Q: What is the target, and where does the binder meet it?

A: It is the UPF0102 protein SAMN05421880_10498, from Pseudomonadota. The binder, an antibody Fv, meets an arginine-rich site formed by a strand, the adjoining loop and a helical surface.

Q: Here are the sequences, numbered sequentially along each chain.

Target: MKGSDAEHLAAQFLQRQHLILIEKNYRCRFGEIDLIMRDDTVLVFVEVRMRSNNSFGGAAASITTTKQGKLIRAARHYLIQLNVVPACRFDVVLLTGTHNPEIRWIKNAFGE

Starting Fv: VH: QITLKESGPTLVKPTQTLTLTCTVSGFSLTDYQVHWIRQPPGKALEWLGVILSGGKKYYNAAFMSRLTITKDNSKNQVVLTMNNMDPVDTATYYCARDDEDTTNIAYWGQGTLVTVSS VL: DIQMTQSPSSLSASVGDRVTITCKASQDIIIDLAWYQQKPGKAPKLLIYDAKKRQTGVPDRFSGSGYGTDFTFTISSLQPEDIATYFCQQNYDTELTFGQGTKLEIK

How should I read the results?

A: Every structure, and every gain, loss or tie, is computed rather than measured. Each variant is compared with the parent sequence, the best design up to that point. Binder residues are marked VH or VL; unmarked ones are the target's.

Q: VL T94, in CDR-L3, hydrogen-bonds to target H77 and, through its backbone, to R29. Might the VL T94Y variant be expected to bind more poorly?

A: Yes, poorer binding is expected, so the change is dropped. No reliable pose emerges; the ring may not fit among its present neighbours.

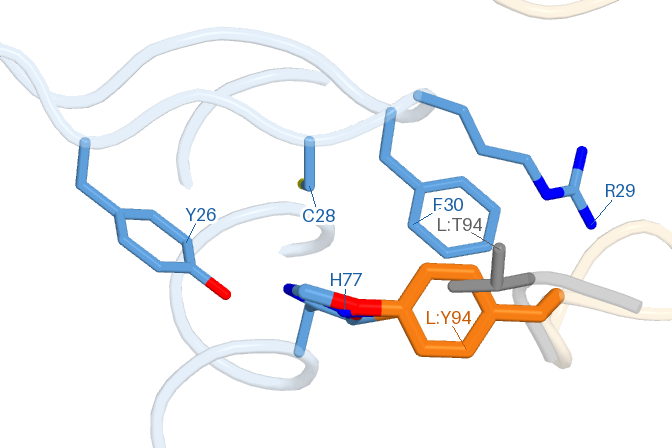
VL T94Y, with the old side chain gray, the new one orange, and target residues including R29 and H77 blue. These views use one predicted model apiece and draw its polar contacts as dashes; the text goes by what most predictions agree on, which may be fewer bonds.

Q: VH T103, in CDR-H3, touches F30 and hydrogen-bonds to R73, while VL Y92, in CDR-L3, lies against R76. Is binding gained or reduced with VH T103Y plus VL Y92Q?

A: Reduced, in the prediction, and the parent sequence stands. The complex cannot be placed with confidence, and neither change can be blamed alone.

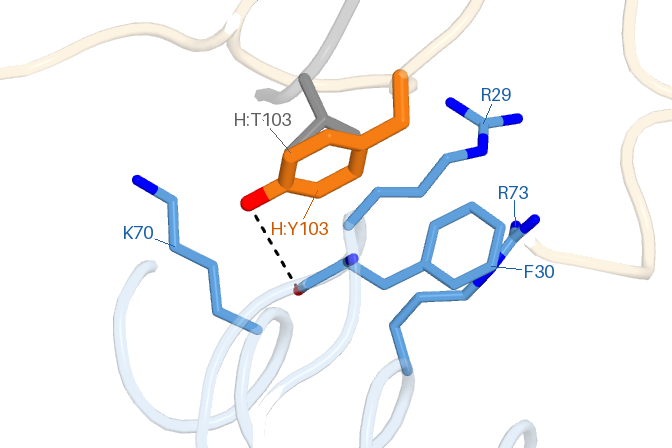
VH T103Y beside target F30, K70 and R73.

Q: VH T102 grazes R73, and VL D32, in CDR-L1, forms a salt bridge with R76. I'd welcome your opinion on whether VH T102Y with VL D32F pushes affinity up or down.

A: Down, as modelled, so both are discarded. Losing the salt bridge is a plausible cause, but the pose is uncertain and the tyrosine could also contribute.

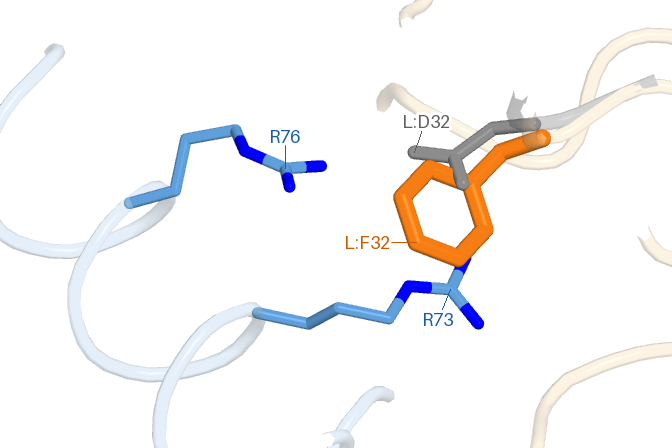
VL D32F, overlaid on the parent pose, near target R73 and R76.

Q: VH G54, in CDR-H2, has no steady contact. Might VH G54D, together with VL D32E at that bridge to R76, be expected to weaken binding?

A: No; the pair is predicted to bind better and enters the parent sequence. VH D54 forms a salt bridge with R27, which VH L52 now also touches. The longer VL E32 reaches both R73 and R76. Matching acids to arginines probably helps, though the credit cannot be divided.

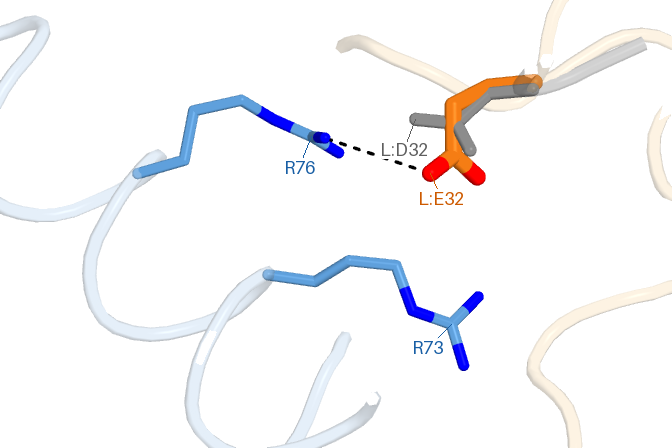
VL D32E with target R73 and R76.

Q: VL L96, in CDR-L3, rests against R29. Is binding gained or reduced with VL L96M?

A: A gain is predicted, and the change is kept. The flexible methionine only brushes R29 here, so the contacts don't explain the improvement.

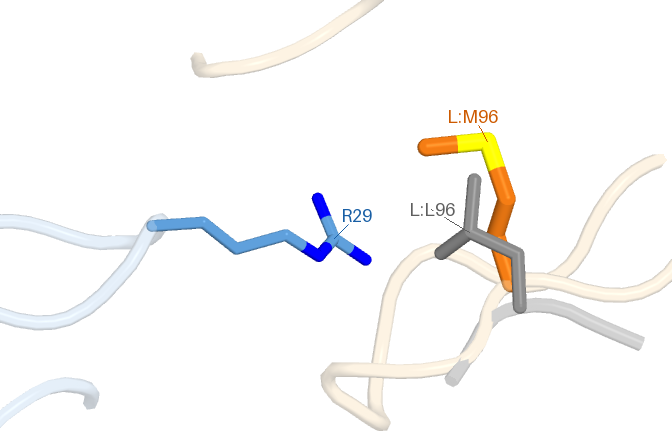
VL L96M next to target R29.

Q: VH T103 touches F30 and hydrogen-bonds to R73. In your opinion, does VH T103V push affinity up or down?

A: Neither direction, the prediction suggests, so threonine stays. Valine, similar in shape but without a hydroxyl, keeps the F30 contact and loses the hydrogen bond, which therefore seems dispensable.

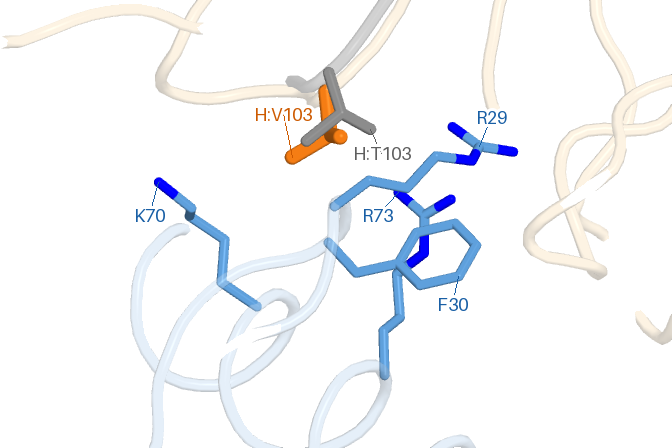
VH T103V beside target F30 and R73.

Q: VH L52, in CDR-H2, lies along R27, C28 and R29. Might the VH L52W variant be expected to bind more poorly?

A: Yes, far poorer binding is expected, and leucine remains. There is no trustworthy pose to inspect, but tryptophan is probably too bulky for a position so close to the strand.

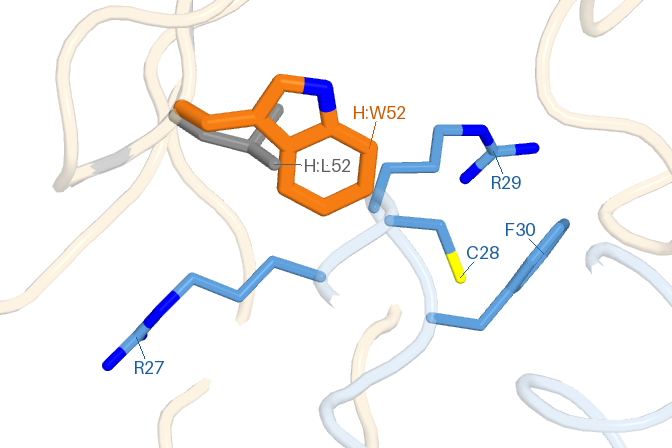
VH L52W, overlaid on the parent pose, with target R27, C28 and R29.

Q: VL T94 touches R29, bonds to it through the backbone and hydrogen-bonds to H77. Is binding gained or reduced with VL T94I?

A: Neither; predicted binding is about unchanged, and the change is not adopted. Isoleucine keeps the backbone bond and nestles against C28, R29, F30 and H77. That extra packing may offset the lost hydrogen bond to H77.

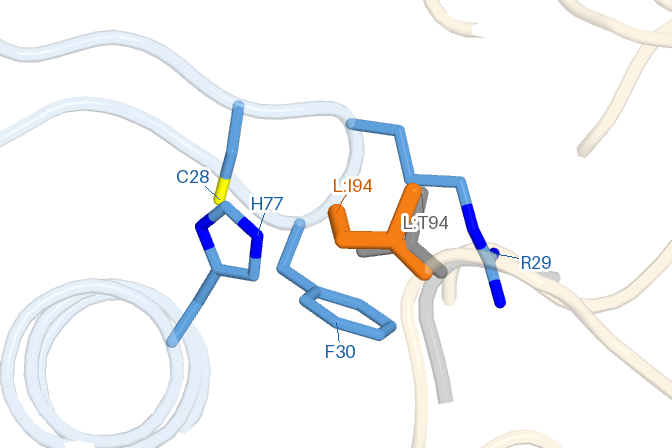
VL T94I among target C28, R29, F30 and H77.

Q: VH Y58, in CDR-H2, touches C28 and H77 and hydrogen-bonds to the R27 backbone. VL D93 bonds to R29 through its own backbone. Would you say VH Y58E with VL D93G moves affinity up or down?

A: Up, as computed, and both join the parent sequence. VH E58 still touches C28 and engages R29 with a salt bridge and a hydrogen bond to its backbone. VL G93 keeps its bond, which needs no side chain.

The surroundings shift too. VL D50 gains a salt bridge with R73, VL N91 meets F30 and VL Y92 meets I80. Meanwhile VH V50 leaves R29, and VH E100 and VH T102 lose backbone bonds to K70 and R73 respectively. The new charge pairs may outweigh those losses, but neither change is tested alone.

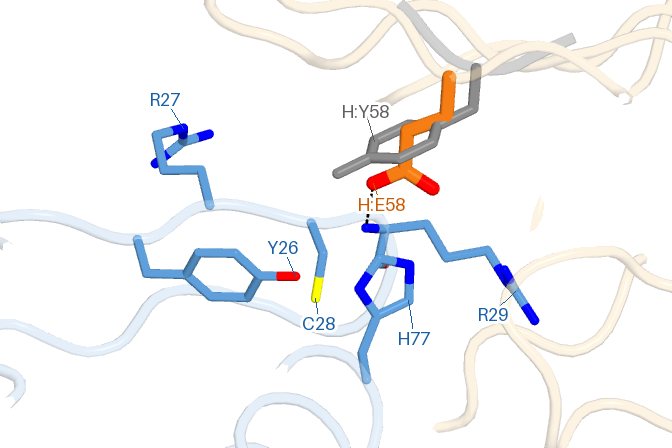
VH Y58E with target R27, C28, R29 and H77.

Q: VH E100, in CDR-H3, now only skims K70, while VL Y92 leans on R76 and I80. Might VH E100I plus VL Y92F be expected to bind more poorly?

A: No; binding is expected to be similar, and the parent sequence stands. VH I100 makes a backbone hydrogen bond to K70. VL F92 keeps R76 but not I80, and VL T94 loses contact with Q81. The gains and losses may cancel.

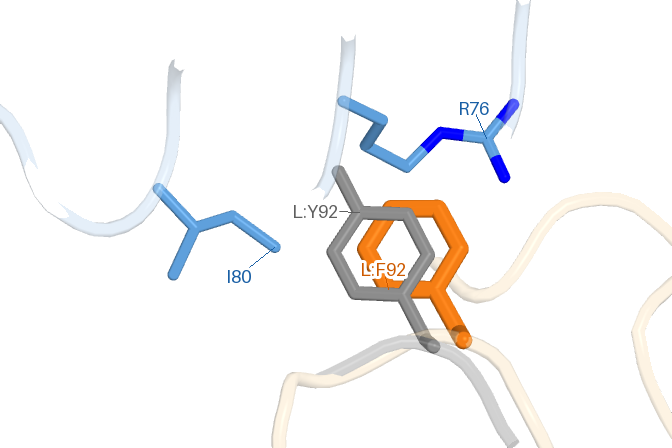
VL Y92F near target R76 and I80.

Q: VL T94 now sits against H77, I80 and Q81, with its backbone still bonded to R29. Is binding gained or reduced with VL T94Y in this parent sequence?

A: Gained, by prediction, and tyrosine is carried forward. It keeps the backbone bond and contacts H77 and Q81. VH E58 now reaches H77 and VH D101 forms a salt bridge with K70, although VL Y92 loses I80.

The same change is unfavourable in the starting design. Perhaps removing the VH Y58 ring, which also touches H77, makes room, though the other intervening changes could matter too.

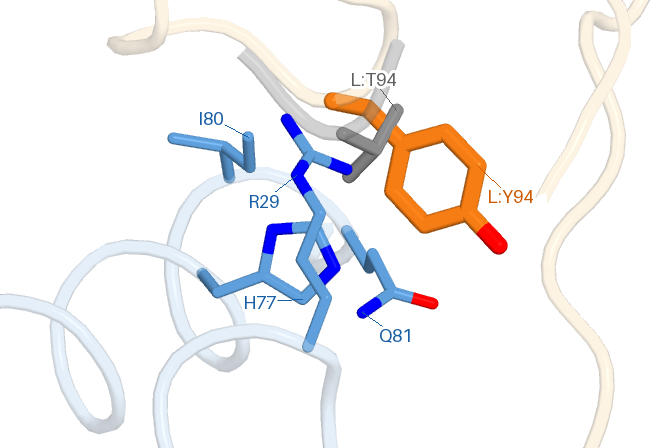
VL T94Y with target R29, H77, I80 and Q81.

Q: VH T103 touches F30, and VL Y94 lies against H77 and Q81. I'd welcome your view on whether VH T103M with VL Y94L pushes affinity up or down.

A: Neither direction, it seems from the prediction, so neither is kept. Methionine adds contacts with K70 and R73, while leucine retains the tyrosine's partners and adds I80. However, VH E58 leaves H77 and VH D101 loses its bridge to K70, possibly cancelling the added packing.

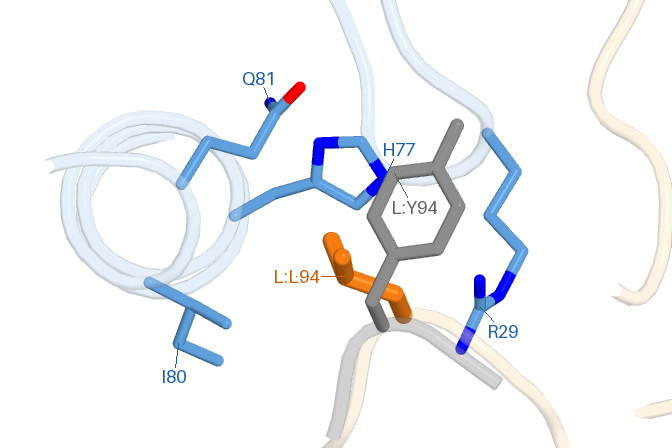
VL Y94L beside target R29, H77, I80 and Q81.

Q: VH D54 forms a salt bridge with R27. VL N91, in CDR-L3, hydrogen-bonds to R29 and touches F30. Might VH D54P with VL N91V be expected to bind more poorly?

A: Yes, weaker binding is predicted, and both are dropped. Proline touches R27 without pairing with its charge, valine makes only glancing contact with F30 and R73, and VH D101 loses its bridge to K70. The missing polar interactions probably matter, but either change could be responsible.

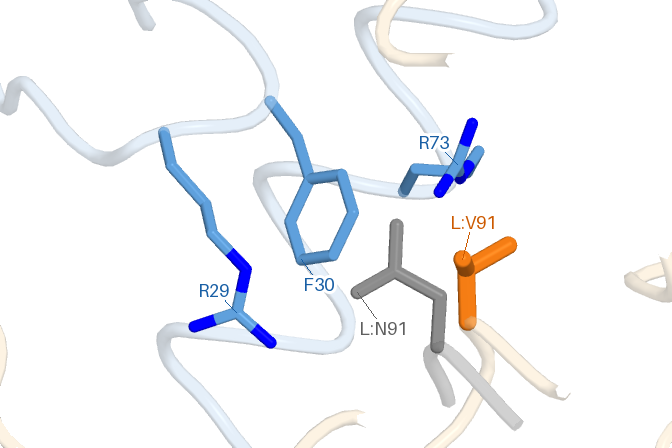
VL N91V near target R29, F30 and R73.

Q: VL E95, in CDR-L3, scarcely reaches R29. Is binding gained or reduced with VL E95S?

A: Neither; modelled binding is about the same, and glutamate stays. Serine is just as peripheral, suggesting that this side chain contributes little.

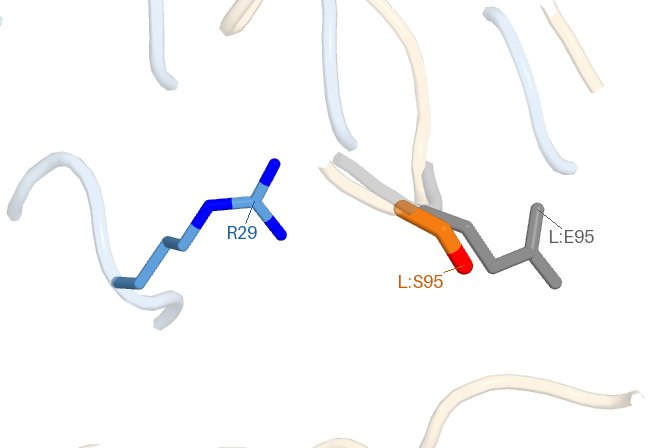
VL E95S and target R29.

Q: VH Q33, in CDR-H1, rests on R29 and hydrogen-bonds to its backbone. Do you think VH Q33E pushes affinity up or down?

A: Sharply down, in the prediction, so glutamine stays. Glutamate forms a salt bridge with R27 instead. VH E58 loses its R29 bridge and H77 contact, and VH D101 loses its K70 bridge. Glutamine's amide can donate a hydrogen bond and a carboxylate cannot, which may unsettle the network around R29.

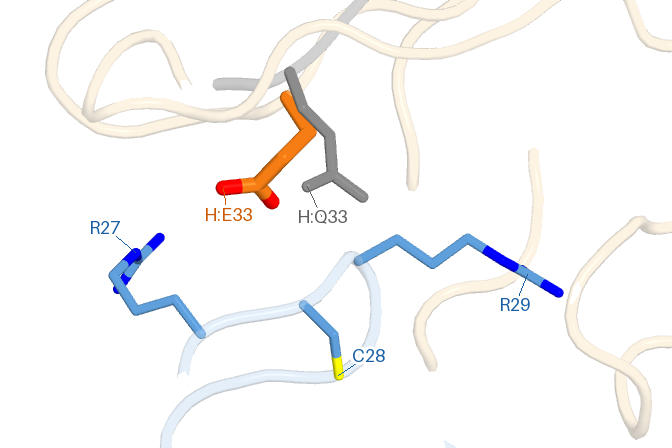
VH Q33E with target R27, C28 and R29.

Q: Which design comes out best overall?

A: The one carrying VH G54D and VH Y58E with VL D32E, VL D93G, VL T94Y and VL L96M. It is predicted to bind far better than the start, with a confidently modelled interface.

Final Fv: VH: QITLKESGPTLVKPTQTLTLTCTVSGFSLTDYQVHWIRQPPGKALEWLGVILSDGKKEYNAAFMSRLTITKDNSKNQVVLTMNNMDPVDTATYYCARDDEDTTNIAYWGQGTLVTVSS VL: DIQMTQSPSSLSASVGDRVTITCKASQDIIIELAWYQQKPGKAPKLLIYDAKKRQTGVPDRFSGSGYGTDFTFTISSLQPEDIATYFCQQNYGYEMTFGQGTKLEIK

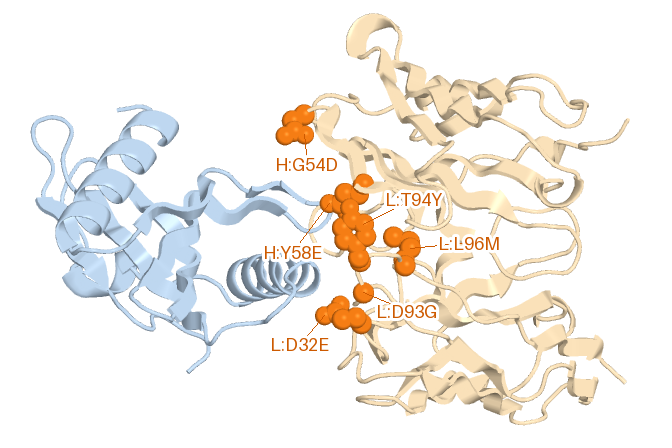
The final complex, with the target pale blue, the binder pale orange and side chains that differ from the start as orange spheres.

Q: What does this target want from a binder?

A: The predictions favor well-placed acids facing its basic residues: VH D54 for R27, VH E58 for R29, VH D101 for K70, VL D50 for R73, and VL E32 for R73 and R76. Around R29 they favor neutral amides at VH Q33 and VL N91, backbone bonds from VL G93 and VL Y94, and moderately sized nonpolar side chains at VH L52 and VL M96.

They tolerate valine at VH 103 and serine at VL 95, while tyrosine at VL 94 depends on its surroundings. They argue against great bulk at VH 52, an acid at VH 33 and, less certainly, removing the acids at VH 54 or VL 32. A new contact seems worth little when it displaces established ones.